Minibinder designs against Rhodococcus YjbR

Target, the YjbR protein from Rhodococcus (possibly one domain of it): MPLTEQHITRYADALMTLALAARRPATVVNTGSGYAVRVDFEHSVHLLATNAPGDLSSDPDAQHPWTVRFVQRQPGGEDTQLVEVTGEWLVDAFDRALAALPIAGIGDDPDAEPSSPAGSVAPTASG

Starting minibinder, 91 residues: HLKERIRELIYELAATRTMKEMAEVKQKMREIMEEHPEEYYEAAMEVFVDSLEKYLREGGGEALDEFMRTLIAVGYVLPKLKRIMVERARQ

In silico complex, binder last:
Amino acid sequence: MPLTEQHITRYADALMTLALAARRPATVVNTGSGYAVRVDFEHSVHLLATNAPGDLSSDPDAQHPWTVRFVQRQPGGEDTQLVEVTGEWLVDAFDRALAALPIAGIGDDPDAEPSSPAGSVAPTASG
Amino acid sequence: HLKERIRELIYELAATRTMKEMAEVKQKMREIMEEHPEEYYEAAMEVFVDSLEKYLREGGGEALDEFMRTLIAVGYVLPKLKRIMVERARQ
């Protein structure tokens, strides 16, 4: 928790960049093997961004490449990696990863359907 | 003219509603931004000012929505643009 708060401060620019690019909140999380920036999407998909091996570097101003991964939680609780892109610029790695996603509909404008009465209804099924 | 092209792309980006559309426009913009970062920055600032002035003149929810979409389309790349321009000044 103290390190999570330190990373939030250190990575304010990265958090803002991803929040604007994805039009969704970005947060710092502990994945168990390190820290990452996370953005949640539809269909149980989430993004993890790191700039060190499985982790956030203690120096965000160093010229470390960014790795962006899109991951989908399966009904059985197992995660499937959909795409992984590494690049010098976080925003470019995000754009390339999003373009390479093998599924449609991820990241669409959440306000694009002003009269969508059905909303997302969580199914009772569990895998 | 390059600045006019950049402005058209920014407005196109602001109008996209799906991530596939966004990615296609962003891909076109990335090459221009990396090759002509200063002209890109100038065009983006002109779009921001014009969009703000339109909102202040017209008001209302539709104008606010258009301004906010334009602000996002301009703002998301600014940290990268600054870094590129600073690095080019060192060369």
């Amino acid at each position: 928790m103290p390190l999570t708060e330190q990373h939030i401060t250190r990575y304010a620019d990265a958090l803002m960049t991803l929040a604007l690019a994805a039009r969704r909140p970005a947060t710092v999380v502990n994945t168990g093997s390190g820290y990452a920036v996370r953005v949640d999407f539809e269909h149980s998909v989430h993004l993890l961004a790191t700039n060190a091996p499985g982790d956030l570097s203690s120096d965000p101003d160093a010229q470390h490449p960014w790795t962006v991964r899109f991951v989908q939680r399966q009904p059985g609780g197992e995660d499937t990696q959909l795409v992984e892109v590494t690049g010098e610029w976080l925003v470019d790695a995000f754009d390339r990863a999003l373009a390479a996603l093998p599924i449609a509909g991820i990241g669409d404008d959440p306000d694009a359907e002003p009269s969508s009465p059905a909303g997302s209804v969580a199914p009772t099924a569990s895998g | 003219h390059l600045k006019e092209r950049i402005r058209e792309l920014i407005y196109e980006l602001a109008a996209t509603r799906t991530m596939k559309e966004m990615a296609e426009v962003k891909q076109k913009m990335r090459e221009i931004m990396e090759e002509h970062p200063e002209e890109y920055y100038e065009a983006a600032m002109e779009v921001f000012v014009d969009s703000l002035e339109k909102y202040l003149r017209e008001g209302g929810g539709e104008a606010l929505d258009e301004f906010m979409r334009t602000l996002i389309a301009v703002g998301y790349v600014l940290p990268k643009l600054k870094r590129i321009m600073v690095e080019r000044a060192r060369q």

The site combined nonpolar target residues, including L20, W89, V91 and L98, with the charged R23, D92, D95, D108 and D109. The starting binder met it mainly through helices 2 and 4. All structures and binding outcomes here were computed, and none was measured.

1. R69→K shortened a binder side chain in helix 4 that formed a salt bridge with target D109 and lay near the like charge of target R23. The prediction, in summary, was a setback. The design could not be placed reliably on the target, but keeping the positive charge was apparently not enough.

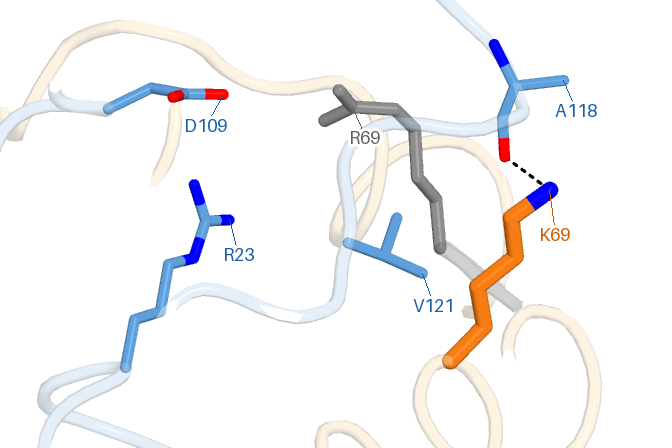
R69→K near target R23, D109, A118 and V121, with the old side chain gray, the new one orange and target residues blue. Only one of the repeated predictions is pictured each time, with dashes for its possible hydrogen bonds; some don't hold up in repeat predictions, and the text doesn't count them.

2. L13→Q/K80→V/I84→F changed helices 1 and 4. Binder L13 had grazed target R23, K80 had lain against target W89 and V91 while pairing with D92, and I84 had rested on W89. The set was likely a large setback, and no dependable complex emerged. Removing the lysine's charge may have contributed, though its effect was not isolated.

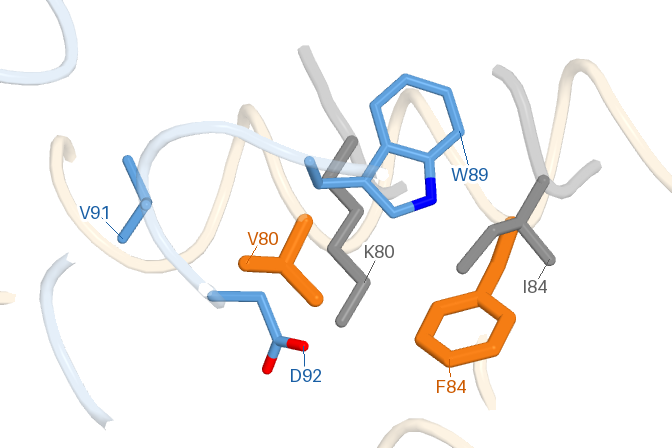
K80→V and I84→F with target W89, V91 and D92.

3. R69→K/R83→V/I84→V combined the replacement beside target R23 and D109 with valines at two helix 4 positions that touched target W89. Introduced into the current lead, still the starting binder, it produced a predicted loss in binding. Its placement was uncertain, and since R69→K had been unfavorable alone, the valines could not be judged.

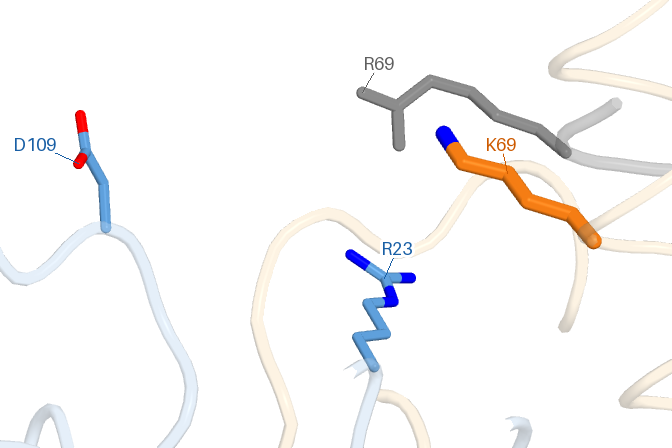
R69→K with target R23 and D109.

4. T16→Q/T18→H/R83→L altered two binder loop residues and one in helix 4. T16 had brushed target R23, T18 had contacted target D108, and R83 had leaned on target W89. The computed verdict was a setback. There was no trustworthy arrangement from which to assign a cause.

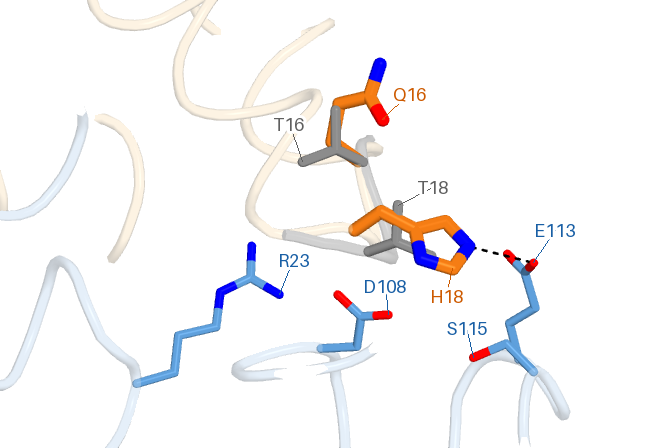
T18→H and T16→Q with target R23, D108, E113 and S115.

5. M19→R replaced a helix 2 methionine that nestled against target A22, L98, I106 and G107 and made a backbone hydrogen bond to D108. This was likely a setback, with no well-defined complex predicted. A charged group was probably hard to accommodate among those mostly nonpolar neighbors.

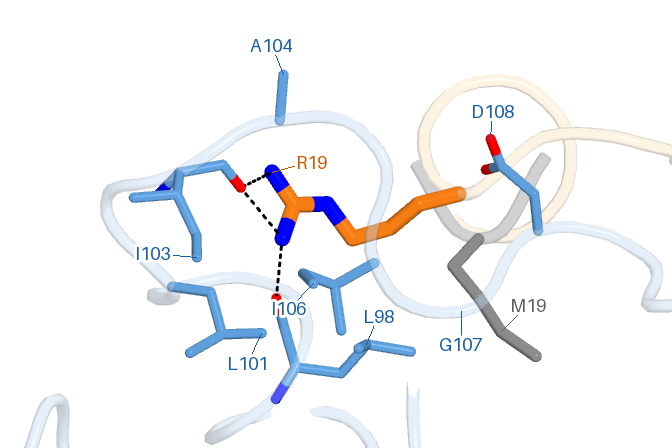
M19→R with target L98, I106, G107, D108 and nearby residues.

6. R83→G removed the helix 4 side chain that leaned on target W89. In the current lead, it produced a large gain in predicted binding and was carried forward. Glycine only grazed W89, and binder R30 lost its contact with target D92. These contacts did not explain the gain, particularly as glycine usually destabilizes a helix.

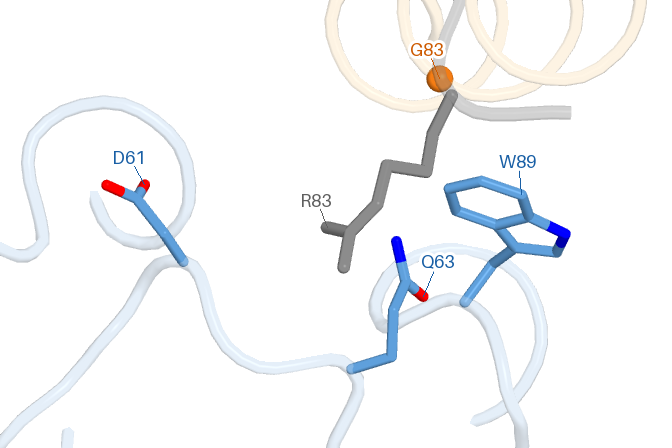
R83→G with target D61, Q63 and W89.

7. K20→L/P79→T/G83→R changed binder K20 in helix 2, which had no steady partner, and two helix 4 residues: P79, which touched target D13 and M16, and G83, which grazed target W89. In summary, the prediction was a large improvement, and this design became the current lead.

The binder shifted on the target. Its L20 met target I103, T79 met target V91, and the restored R83 lay against target W89 and formed a salt bridge with D92. Binder L13, A14 and R17 gained contacts with the target's R23–R24 loop, T18 left target D108, and E34 no longer sat near the like charge of target D92. Leucine plausibly suited the nonpolar I103, and removing proline may have regularized helix 4, but no single replacement could be credited.

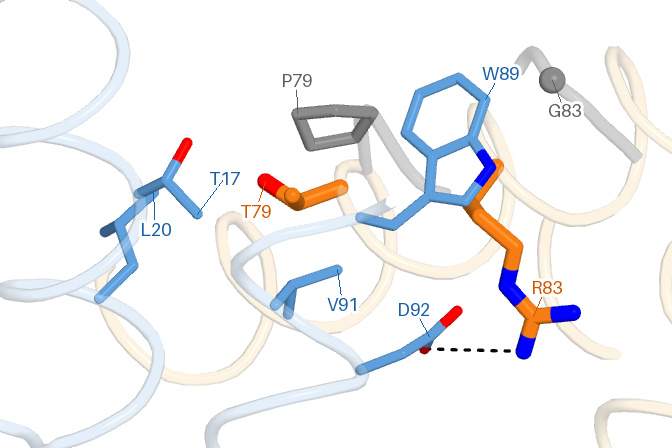
P79→T and G83→R with target T17, L20, W89, V91 and D92, the old binder laid onto the new pose.

8. L20→Q/T79→I/V86→A changed binder residues resting on target I103, V91 and W89, respectively. The set was likely a wash and was not kept. All three contacts persisted, I79 also reached target T17 and L20, and binder M19 picked up target V45. These positions seemed tolerant, although opposing effects could have cancelled.

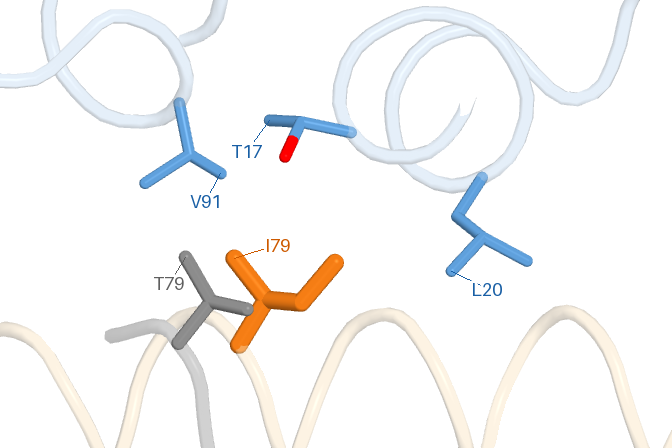
T79→I with target T17, L20 and V91.

9. E87→D shortened a helix 4 residue that hydrogen-bonded to target W89 and sat near the like charge of target E88. Introduced into the current lead, it produced a loss in modelled binding. Aspartate found no steady partner. Other contacts rearranged, with gains at binder T16 and T18, while L13 lost target R23 and Y76 lost target V91. Glutamate's extra reach was probably needed for the bond to W89.

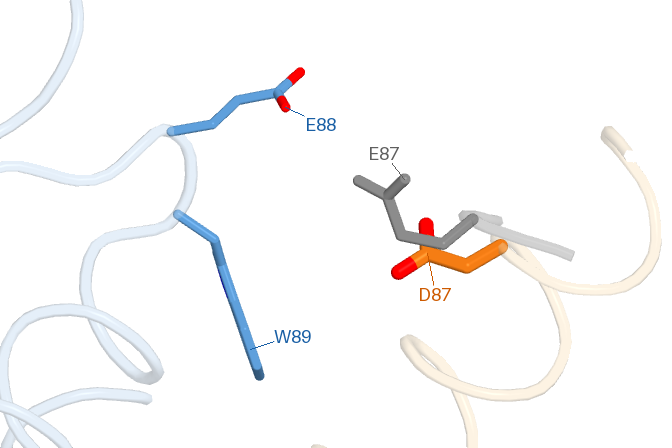
E87→D with target E88 and W89.

10. R83→V replaced the binder arginine that touched target W89 and paired with D92. The computed result was a neutral change, so the current lead stood. Valine kept the W89 contact without the salt bridge, and binder M19 gained target V45. That salt bridge therefore appeared dispensable.

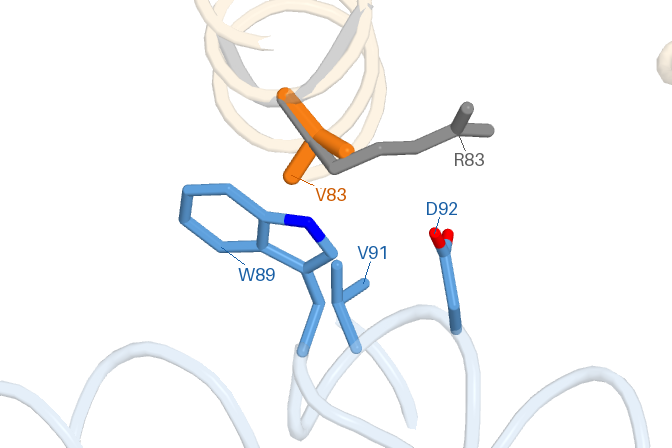
R83→V with target W89, V91 and D92.

11. L20→F put an aromatic ring where the binder's leucine touched target I103. It was likely a wash and was not adopted. Phenylalanine met the same residue, suggesting that extra bulk found little more to bury.

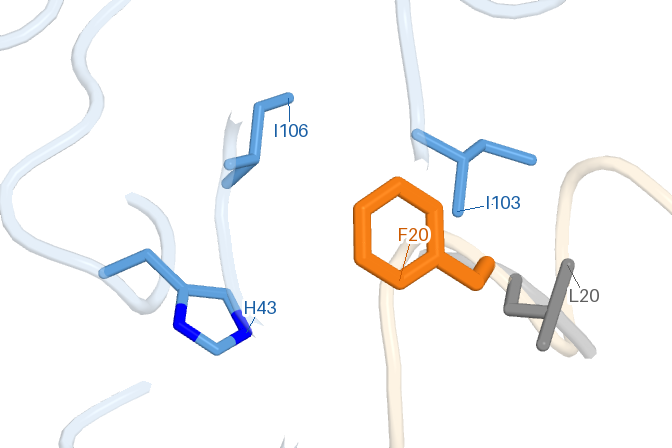
Binder L20→F with target H43, I103 and I106.

12. A23→F enlarged a small helix 2 residue that sat against target L98. Placed in the current lead, it produced no net change in predicted binding, and alanine stayed. The ring touched target A99 and I103 as well as L98, so there seemed to be room here but little reward for filling it.

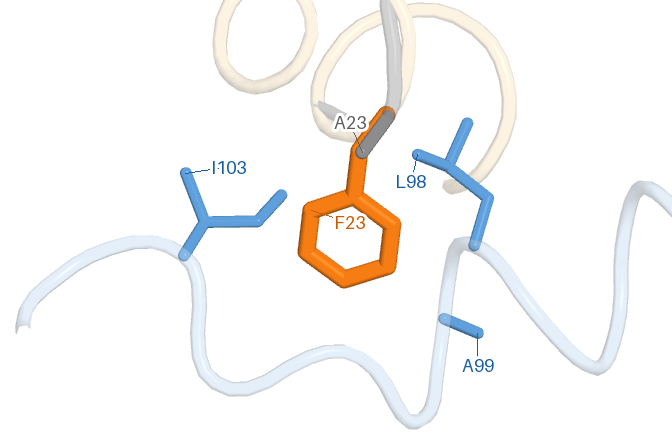
A23→F with target L98, A99 and I103.

13. L13→D/A14→D/T18→R added charges to helix 1 and the following loop. Binder L13 had lain against target R23, A14 had made a backbone hydrogen bond to it, and T18 had skimmed target R24 and E42. The overall prediction was a large setback, with no reliable placement. Although aspartate can pair with arginine, losing the leucine contact or destabilizing helix 1 may have outweighed any attraction. The part played by T18→R was unresolved.

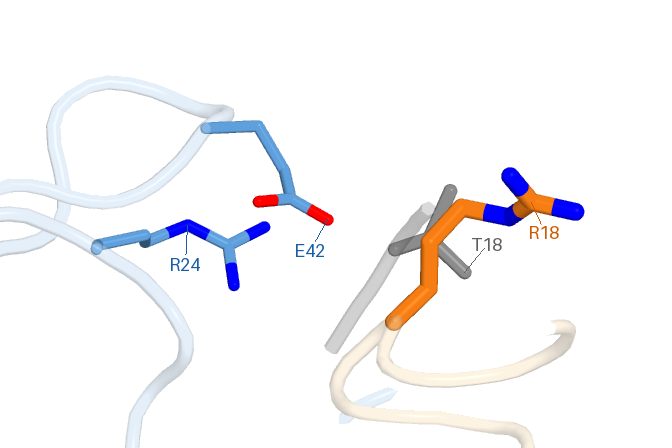
T18→R with target R24 and E42, the variant laid onto the earlier design's pose.

14. A14→R changed only the helix 1 residue whose backbone bonded to target R23. This was likely a wash, leaving the current lead in place. The bond survived, as might be expected of one made by the main chain. Binder R69 lost its own backbone bond to R23, while M19 gained target V45.

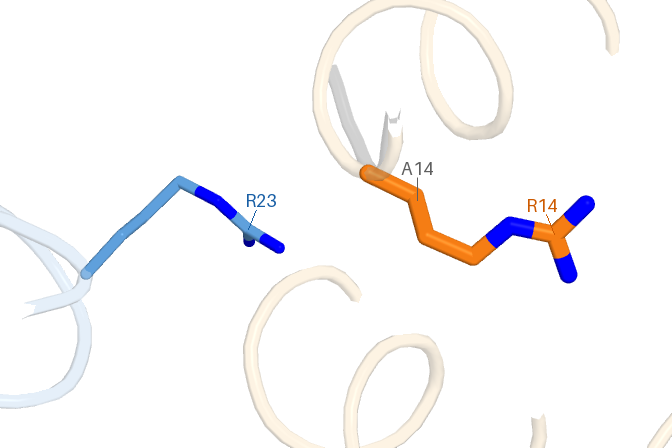
A14→R with target R23.

15. T18→H/M19→L/K26→V altered the binder's loop and helix 2. T18 had skimmed target R24 and E42, M19 had rested on target F41 and E42, and K26 had paired with target D95 and bonded to the backbone of A21. Introduced into the current lead, the set produced a predicted loss in binding.

H18 grazed target E42. L19 kept a backbone bond to E42 and touched target F41, V45, L98, L101 and I106, while V26 lay against target D95 and L98. Binder A14 and R69 lost their bonds to target R23, and binder L20 moved off target I103. The added nonpolar contact may have failed to repay the lost polar bonds, though no replacement was tested alone.

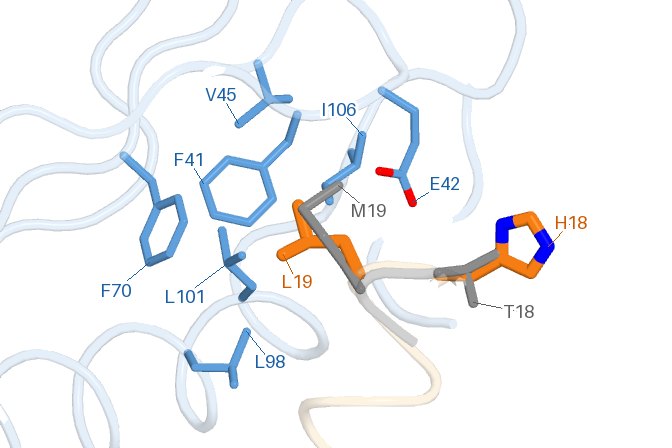
M19→L and T18→H with target F41, E42, V45, L98, L101 and I106.

16. L20→V trimmed the binder leucine that contacted target I103. The prediction amounted to a neutral change, and leucine was retained. Valine still reached I103, as glutamine and phenylalanine had, suggesting that this contact demanded no particular shape.

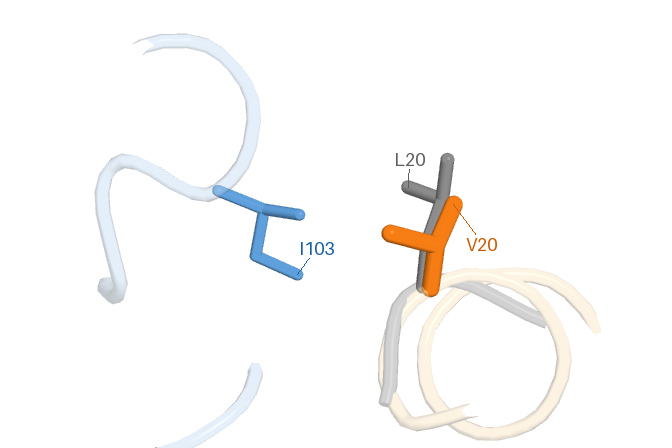
Binder L20→V with target I103, the old binder laid onto the new pose.

The best overall was design 7, whose interface was confidently modelled and whose predicted binding was far better than the start's. Because R83 had been removed and then restored, its net replacements were K20→L/P79→T.

Final sequence: HLKERIRELIYELAATRTMLEMAEVKQKMREIMEEHPEEYYEAAMEVFVDSLEKYLREGGGEALDEFMRTLIAVGYVLTKLKRIMVERARQ

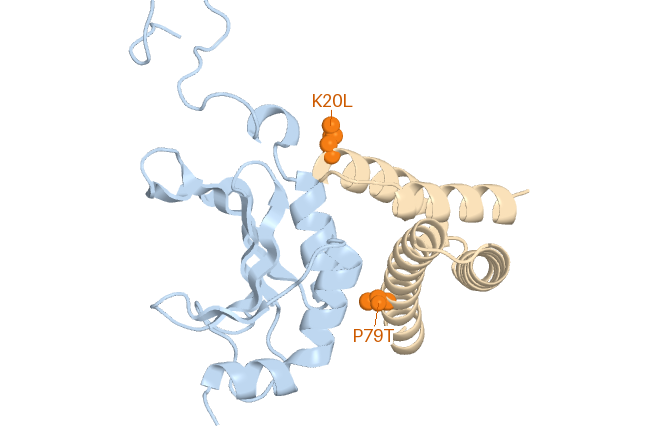
The whole final complex, with the target pale blue, the binder pale orange and side chains that differ from the start as orange spheres.

The predictions favored a binder with nonpolar contacts along two helices, bordered by polar bonds. In helix 2, M19 met target F41 and E42, M22 and A23 covered target L98, and K26 paired with target D95. In helix 4, I72, Y76 and T79 covered target L20 and V91, K80 paired with target D92 and D95, and E87 and R90 engaged target W89 and E88. Binder L13 and the backbones of A14, R17 and R69 held the target's R23–R24 loop. Several of these, including M22, I72 and Y76, were never varied, so their roles rested on modelled contacts alone.

The favored designs had an uncharged residue at binder position 20 together with threonine or isoleucine in place of proline at 79, and kept the longer glutamate at 87. Extra bulk at 20 or 23 brought no predicted benefit, and 83 accepted valine as readily as arginine in the final arrangement. The predictions disfavored arginine at 19 and lysine at 69 in the starting binder. They also disfavored sets of replacements that made L13 polar or removed the lysines facing the target's D92 and D95.